Editing a minibinder against a bacterial nucleotidyltransferase domain

The target is a nucleotidyltransferase domain-containing protein from a Deltaproteobacteria bacterium.

Target sequence: MESALLRTRLARALEAHGDVELALLFGSRARGDAGPSSDIDVAVIGRSIDAIGLAIELTDAIGIPVDVVDLSGDPPLALLLAVLHDGIKINEGRPGAYGRFLARSLMVLETDLPAHRAMQRAFIRRVAARGLSGGR

Starting binder: MKKAKDSERYPERKKEFFKLAFEYAREFEKEVADNPDGDPEEVEKYFDILDKIFKQVMKQADNVEDLEVVIEYLKRRLS

Here is the predicted structure of the unmutated complex.
């Protein structure tokens, strides 16, 4: 199934799911290098996501196994990076949801940047060397 | 009226985003240059991811609200 058609069918199936504020296709189906037996990887953000229930419903609608991952909380960094690498927006239930996802991703990236970590360590060293009672 | 306003604002916001993204990347480069403690391979990896995020905004932020959220974040970081 072509990626554009797959995204359209996924979006249609997601219309009934008001709890989903953002959905992204990612992985091999988004890259266009999927084999016929490849699973469909969908990332979602929303309120009280039932990822297992969504996976079942999307699989029934598409006829190919769909894996759903929930990015709403504090997902593992590797999962976030995989979705940022090749994720394609398929459903945006609230205006600005994709923008919020990207802004949050920038914030996570900045927190984990080597330059920021080095600067934070230098600041902490200065505070520690001065102490609360002897600082300047 | 709201739709007409959005169609006029979207191209303007894309131009504003591009300018801010360029300034953000430049500030990141200066920060890296000023603090050479980082592993060069890790720094390159994060530059690649940053580039991907900005490309995703250009390709897939298809409403003015998506752009405005990212613009406001960049403005806060650059101020």

All structures and outcomes here come from computer predictions, and none was measured.

The first candidate swaps binder Tyr46 to Phe, Val70 to Gln and Arg77 to Tyr. The calculation strongly disfavors it, so the starting binder remains the current lead. No reliable binding arrangement emerges. Possible costs include Tyr46's hydrogen bond to target Asp112, Arg77's salt bridge to target Glu110, and a polar amide placed against target Leu102.

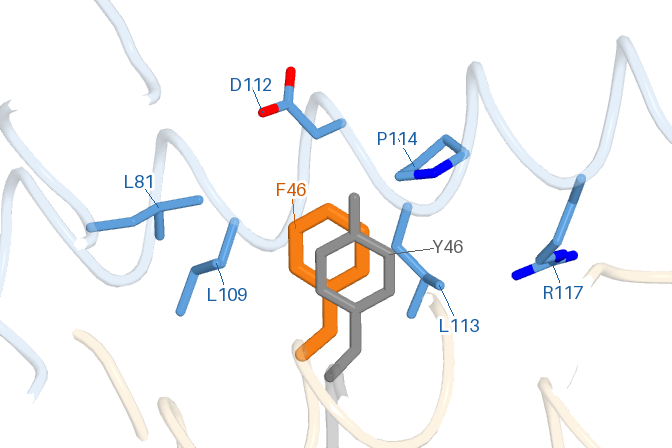
Binder Tyr46 to Phe, with the old side chain gray, the new one orange, and target residues including Leu109, Asp112 and Leu113 blue. These views use one predicted model apiece and draw its polar contacts as dashes; the discussion ignores those that don't recur across predictions.

Next come Glu42 to Phe, Asp62 to Thr and Tyr73 to Phe, which together are disfavored. Phe73 still rests on the target helix but lacks the hydrogen bonds to its Glu110 and Met107 backbone. Thr62 trades a salt bridge with target Lys89 for a hydrogen bond. Phe42's new packing against target Leu113 and His116 apparently does not compensate.

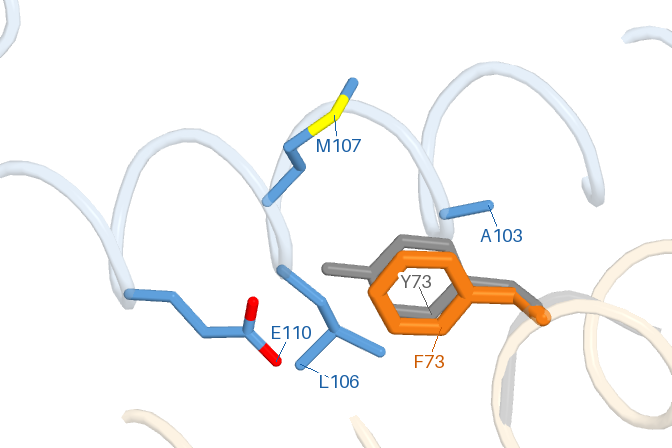
Binder Tyr73 to Phe near target Met107 and Glu110, with the old binder overlaid on the new pose.

Swapping Gln56 to Asn and Gln60 to Asn makes little difference to the calculation, and the lead stays. Asn60 preserves the hydrogen bonds to target Gly87, Lys89 and Tyr98, suggesting that a shorter amide can do the same job. Asn56 bonds to the backbone of target Leu84 in place of Gly87 and Tyr98.

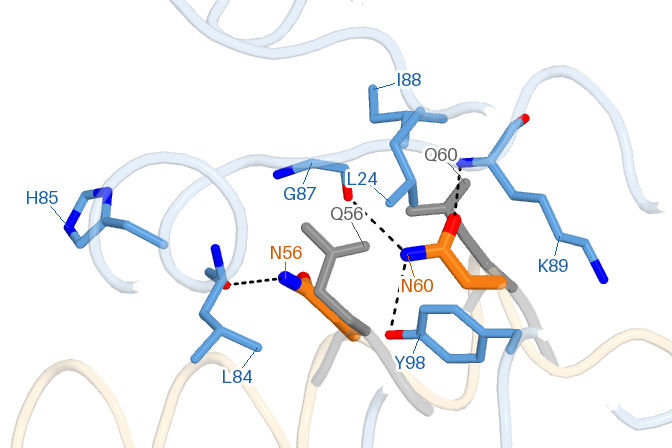
Binder Gln56 to Asn and Gln60 to Asn near target Leu84, Gly87 and Tyr98, with the old binder overlaid on the new pose.

Another candidate combines Tyr46 to Lys with Gln56 to Asn and Gln60 to Asn. It is disfavored. Because the Asn pair alone is neutral, the comparison points to position 46. Tyrosine lies against target Leu109, Leu113 and Pro114 and hydrogen-bonds to Asp112, whereas the flexible, charged lysine finds no lasting partner.

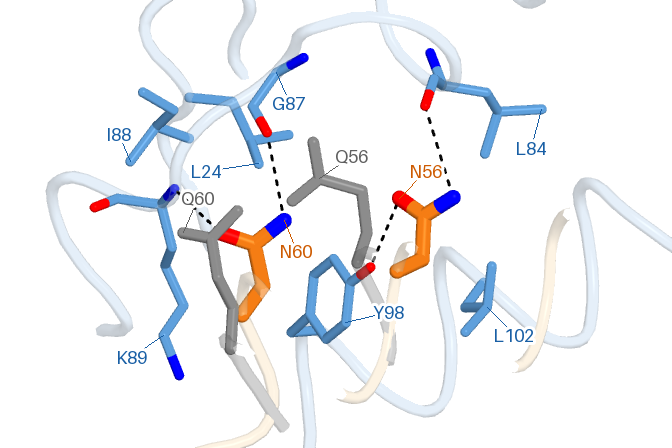
Binder Gln56 to Asn and Gln60 to Asn among target Leu84, Lys89, Tyr98 and Leu102.

Tyr24 to Lys with Gln60 to Arg is heavily disfavored by the calculation. Lys24 forms a salt bridge with target Glu110, replacing tyrosine's packing and hydrogen bond. Arg60 still touches target Ile88 and Tyr98 but makes none of glutamine's hydrogen bonds, perhaps because its longer side chain only donates, while an amide also accepts.

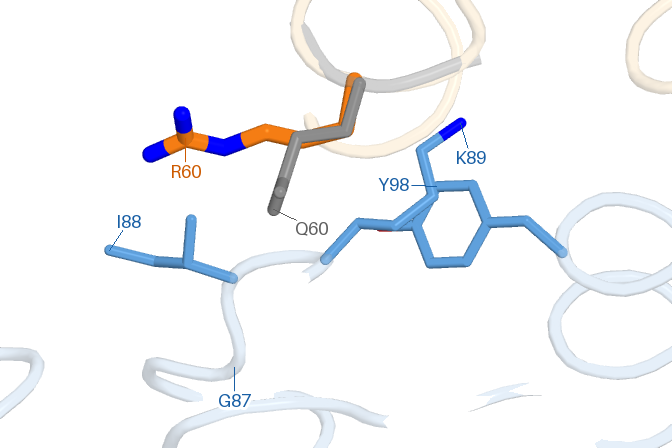
Binder Gln60 to Arg beside target Gly87, Ile88, Lys89 and Tyr98.

With Val57 to Ala, Gln60 to Asp and Tyr73 to Val, the binder is strongly disfavored, and its placement becomes uncertain. Aspartate's side chain cannot donate a hydrogen bond to the target backbone as Gln60 can. Valine is probably too small to replace Tyr73 along target Ala103, Leu106 and Met107.

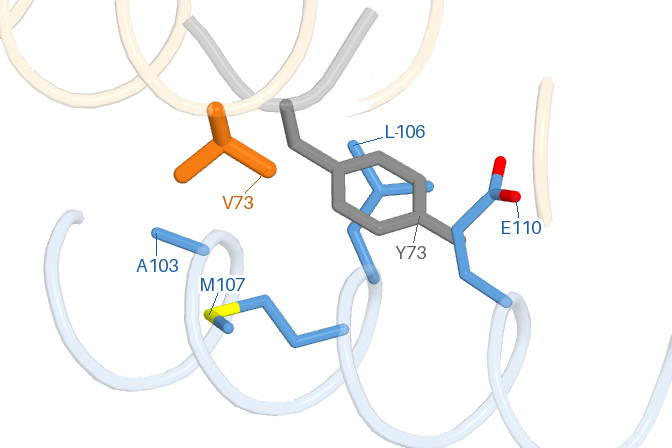
Binder Tyr73 to Val with target Ala103, Leu106, Met107 and Glu110.

Gly38 to Ala, Ile53 to Val and Ala61 to Leu come out about level with the lead and are not kept. The smaller Val53 holds on to target Leu84 but lets go of Ser105 and Leu106, while Leu61 gains packing against target Tyr98 and Leu102. These changes may cancel. Ala38 only grazes target Ala118.

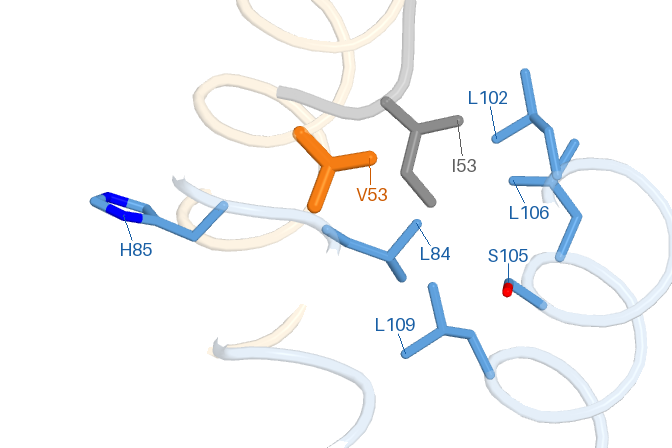
Binder Ile53 to Val near target Leu84, Ser105 and Leu106.

The pairing of Lys52 to Leu and Phe54 to Trp is neither favored nor disfavored, leaving the lead in place. Each new side chain keeps its predecessor's partner: target His85 for position 52 and target Leu106 for position 54. The extra nonpolar surface seems to find nothing more to cover.

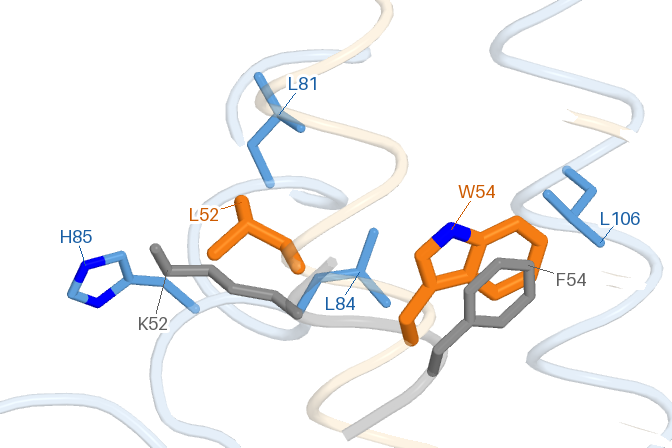
Binder Lys52 to Leu and Phe54 to Trp beside target His85 and Leu106.

Changing Ile49 to Leu and Gln60 to Asn gives roughly a tie, and the lead is retained. Asn60 again maintains the hydrogen bonds around target Lys89. Leu49 stays on target Leu81 but loses Leu109, a loss this candidate appears to tolerate.

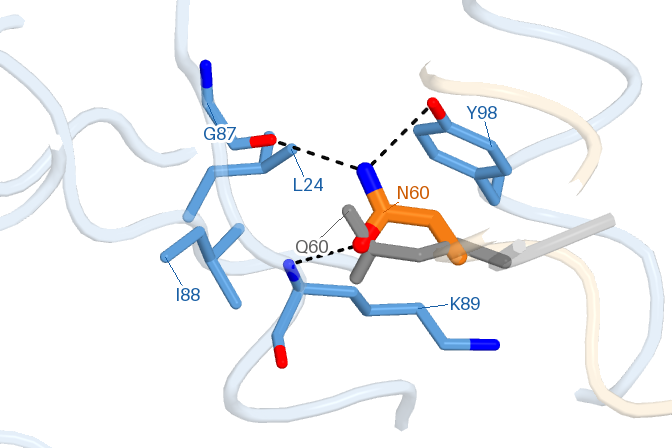
Binder Gln60 to Asn with target Gly87, Ile88, Lys89 and Tyr98.

Glu65 to Gln and Val70 to Ala are tried together, and the calculation disfavors them. Position 65 rests against target Pro95 either way. Ala70, however, only brushes target Gly99 and Leu102, where valine fits closely. Lost packing is the likelier cause, though the charge removed at position 65 could also matter.

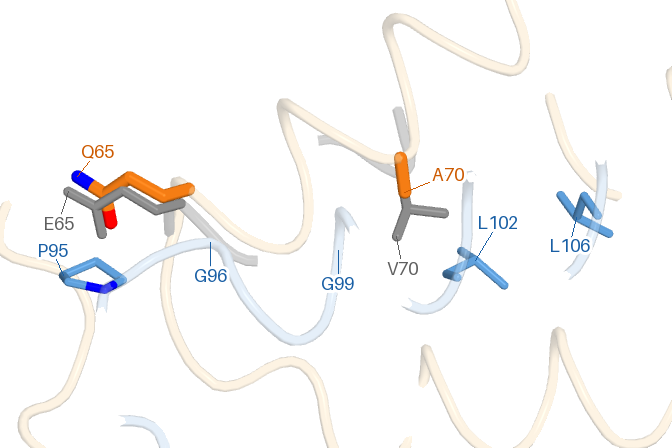
Binder Glu65 to Gln and Val70 to Ala near target Pro95, Gly99 and Leu102.

A candidate carrying Ile53 to Val, Gln60 to Tyr and Tyr73 to Ile is disfavored by a wide margin. Its modelled complex is too uncertain to read. Val53 has already appeared in a neutral candidate, so suspicion falls on losing the amide beside target Lys89 and the tyrosine that reaches target Glu110.

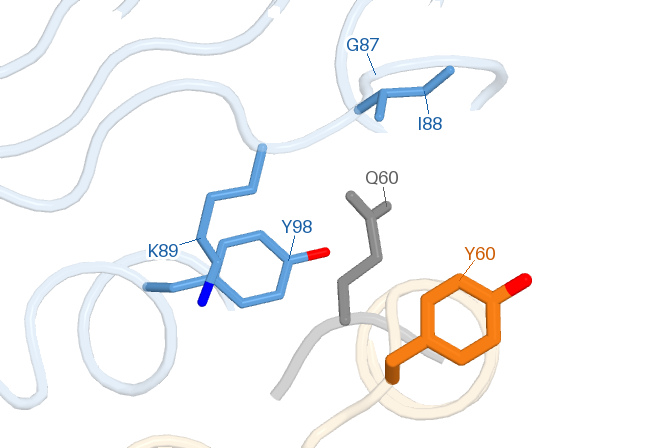
Binder Gln60 to Tyr, overlaid on the earlier design's pose, near target Gly87, Lys89 and Tyr98.

For Gln60 to Asn with Arg77 to Lys, the calculation shows no real preference, so the lead is unchanged. Both swaps conserve the chemistry. Asn60 keeps its hydrogen bonds, and Lys77 keeps the salt bridge to target Glu110, although without arginine's packing. Positive charge may be what counts there.

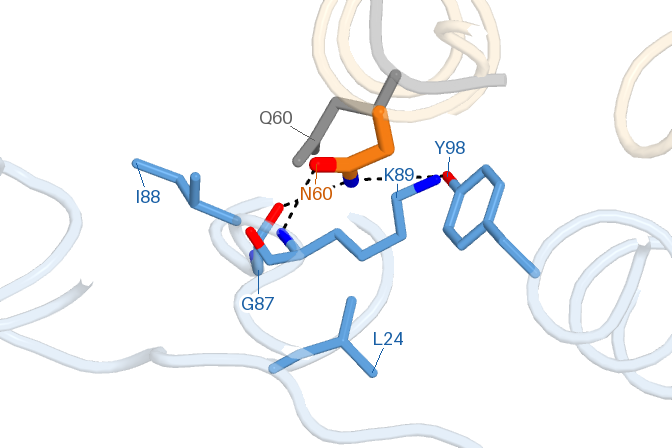
Binder Gln60 to Asn alongside target Gly87, Lys89 and Tyr98.

Val32 to Glu, Asp37 to Glu and Gln60 to Met are strongly disfavored as a set. Neither new glutamate settles against the target. Met60 touches target Tyr98 but gives up the hydrogen-bond network and the contact with target Ile88. Since methionine is close to glutamine in size, filling the space is probably not enough.

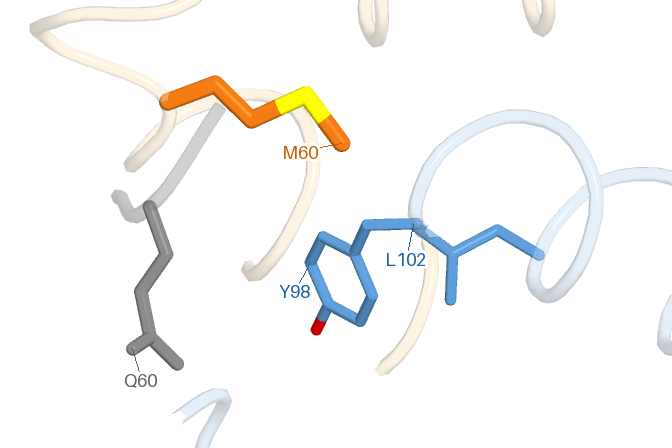
Binder Gln60 to Met near target Tyr98 and Leu102, with the old binder overlaid on the new pose.

When Gln60 to Met comes with Tyr24 to Ala and Glu31 to Arg, the candidate is also heavily disfavored. The prediction offers no dependable fit. Besides the amide at position 60, it removes the tyrosine that bonds to target Glu110 and reverses a charge beside target Met119, so the blame cannot be assigned.

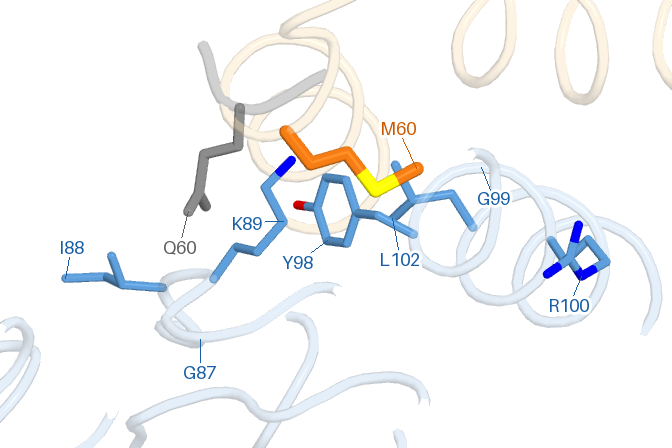
Binder Gln60 to Met, overlaid on the earlier design's pose, near target Ile88, Lys89 and Tyr98.

The next candidate swaps Pro36 to Asp, Gln56 to Asn and Ala61 to Leu. It is favored by the calculation and becomes the current lead, carrying all three swaps forward. Asp36 forms a salt bridge with target Arg121, where proline had no stable partner. Asn56 hydrogen-bonds to the backbone of target Leu84 and Gly87 and nestles against His85 and Asp86. Leu61 turns a glancing touch on target Tyr98 into real packing. The binder also shifts, giving up some contacts at its Ile49 and Ile53. Asn56 and Leu61 have each appeared in neutral candidates, so the gain may come from Asp36 or from the combination.

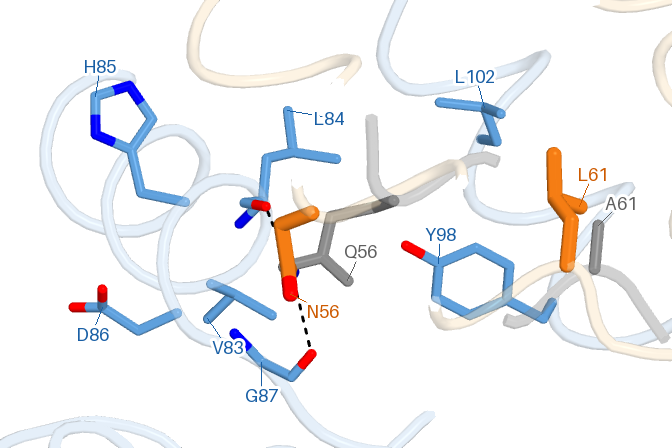
Binder Gln56 to Asn and Ala61 to Leu with target Leu84, His85, Gly87 and Tyr98.

On this lead, Phe28 to Gln, Tyr46 to Asp and Leu61 to Met are disfavored. The two rings had covered target Glu110, Leu113 and Arg117 between them, and their polar replacements hardly reach the target. Met61 keeps target Tyr98 and adds Leu102, and the shifted binder gains contacts near the target's C-terminus, but these seem not to make up for the rings.

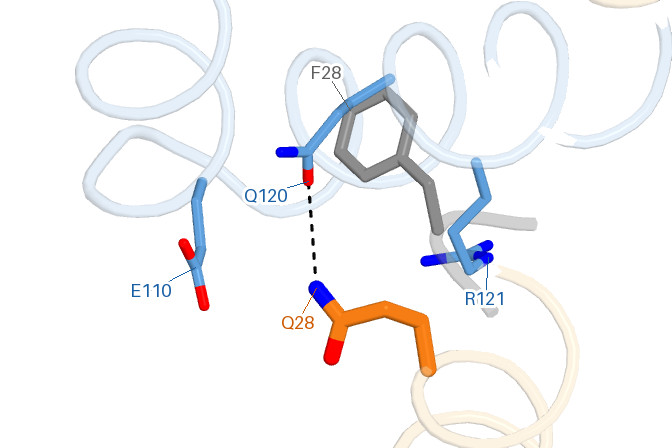
Binder Phe28 to Gln near target Glu110, Gln120 and Arg121, with the old binder overlaid on the new pose.

Tyr24 to Asp plus Arg77 to Tyr is strongly disfavored. Asp24 loses tyrosine's hold on target Leu106 and Glu110, and Tyr77 offers that glutamate a hydrogen bond in place of a salt bridge. Binder Tyr73 loses its bond to it too. Adding a negative charge and removing a positive one probably makes this region a poor match for an acidic side chain.

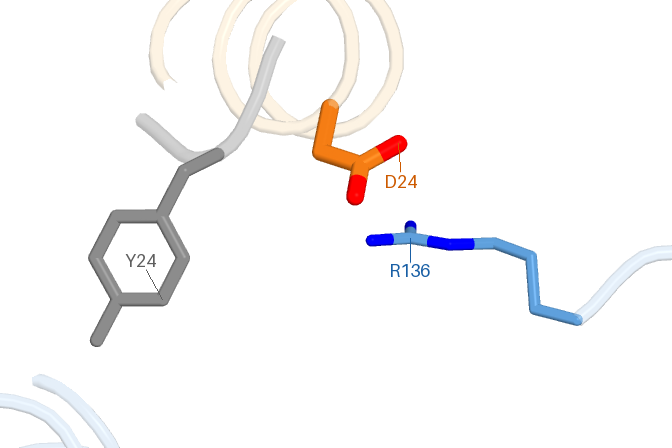
Binder Tyr24 to Asp with target Arg136, the old binder overlaid on the new pose.

Val57 to Ala with Gln60 to Asn is favored by the calculation, and both swaps join the lead. In the shifted pose of the previous lead, Gln60 no longer hydrogen-bonds to target Gly87 or Tyr98. Asn60 restores those bonds and adds packing against target Lys89. Ala57 keeps target Tyr98 while releasing Leu102, and binder Phe54 gains contact with target Leu106. Asn60 brought no gain in earlier candidates, so the shorter amide may pay off only in this pose or beside the smaller Ala57.

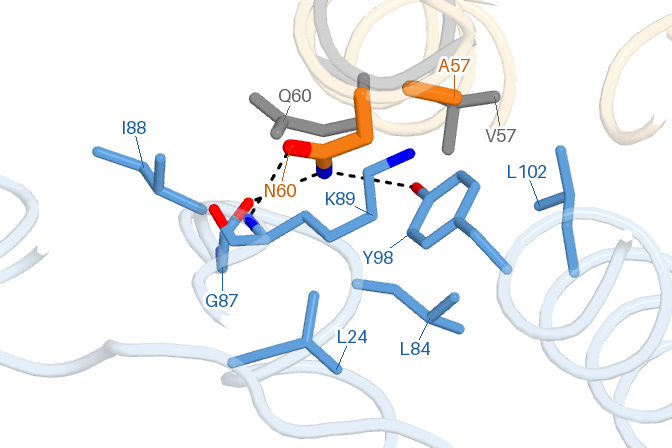
Binder Val57 to Ala and Gln60 to Asn among target Gly87, Lys89, Tyr98 and Leu102.

That candidate is the best overall, strongly favored over the start and with a confidently predicted interface. It carries Pro36 to Asp, Gln56 to Asn, Val57 to Ala, Gln60 to Asn and Ala61 to Leu.

Final binder: MKKAKDSERYPERKKEFFKLAFEYAREFEKEVADNDDGDPEEVEKYFDILDKIFKNAMKNLDNVEDLEVVIEYLKRRLS

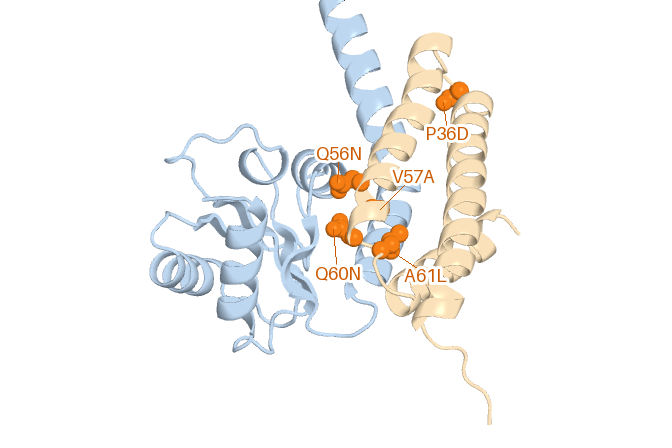
The final complex, with the target pale blue, the binder pale orange, and side chains that differ from the start as orange spheres.

What the predictions favor most consistently is an amide at binder position 60, hydrogen-bonded to the target's Gly87 and Lys89 backbone and to its Tyr98. Every candidate with Arg, Asp, Tyr or Met there is strongly disfavored, although each also carries other swaps. In the best design, binder Asn56 extends this backbone bonding while Ala57 and Leu61 lie against target Tyr98.

The predictions also favor surrounding target Glu110 with binder Tyr24, Tyr73 and a positive side chain, Arg or Lys, at 77. Aromatic rings at binder 28 and 46 cover the same target helix, and binder Val70 fits against target Leu102. Acidic binder residues meet the target's basic ones: Asp62 and Asp66 pair with Lys89, Glu42 with Arg117, and Asp37 with Arg125. The salt bridge from binder Asp36 does not persist in the final model, so that exact pairing may be dispensable.

Nonpolar swaps at binder 49, 52, 53 and 54 appear tolerated, with no predicted gain. The changes to avoid, judging mostly from combined swaps, are removing the amide at 60, replacing the interface tyrosines, putting Ala or Gln at 70, and making the binder more negative beside target Glu110.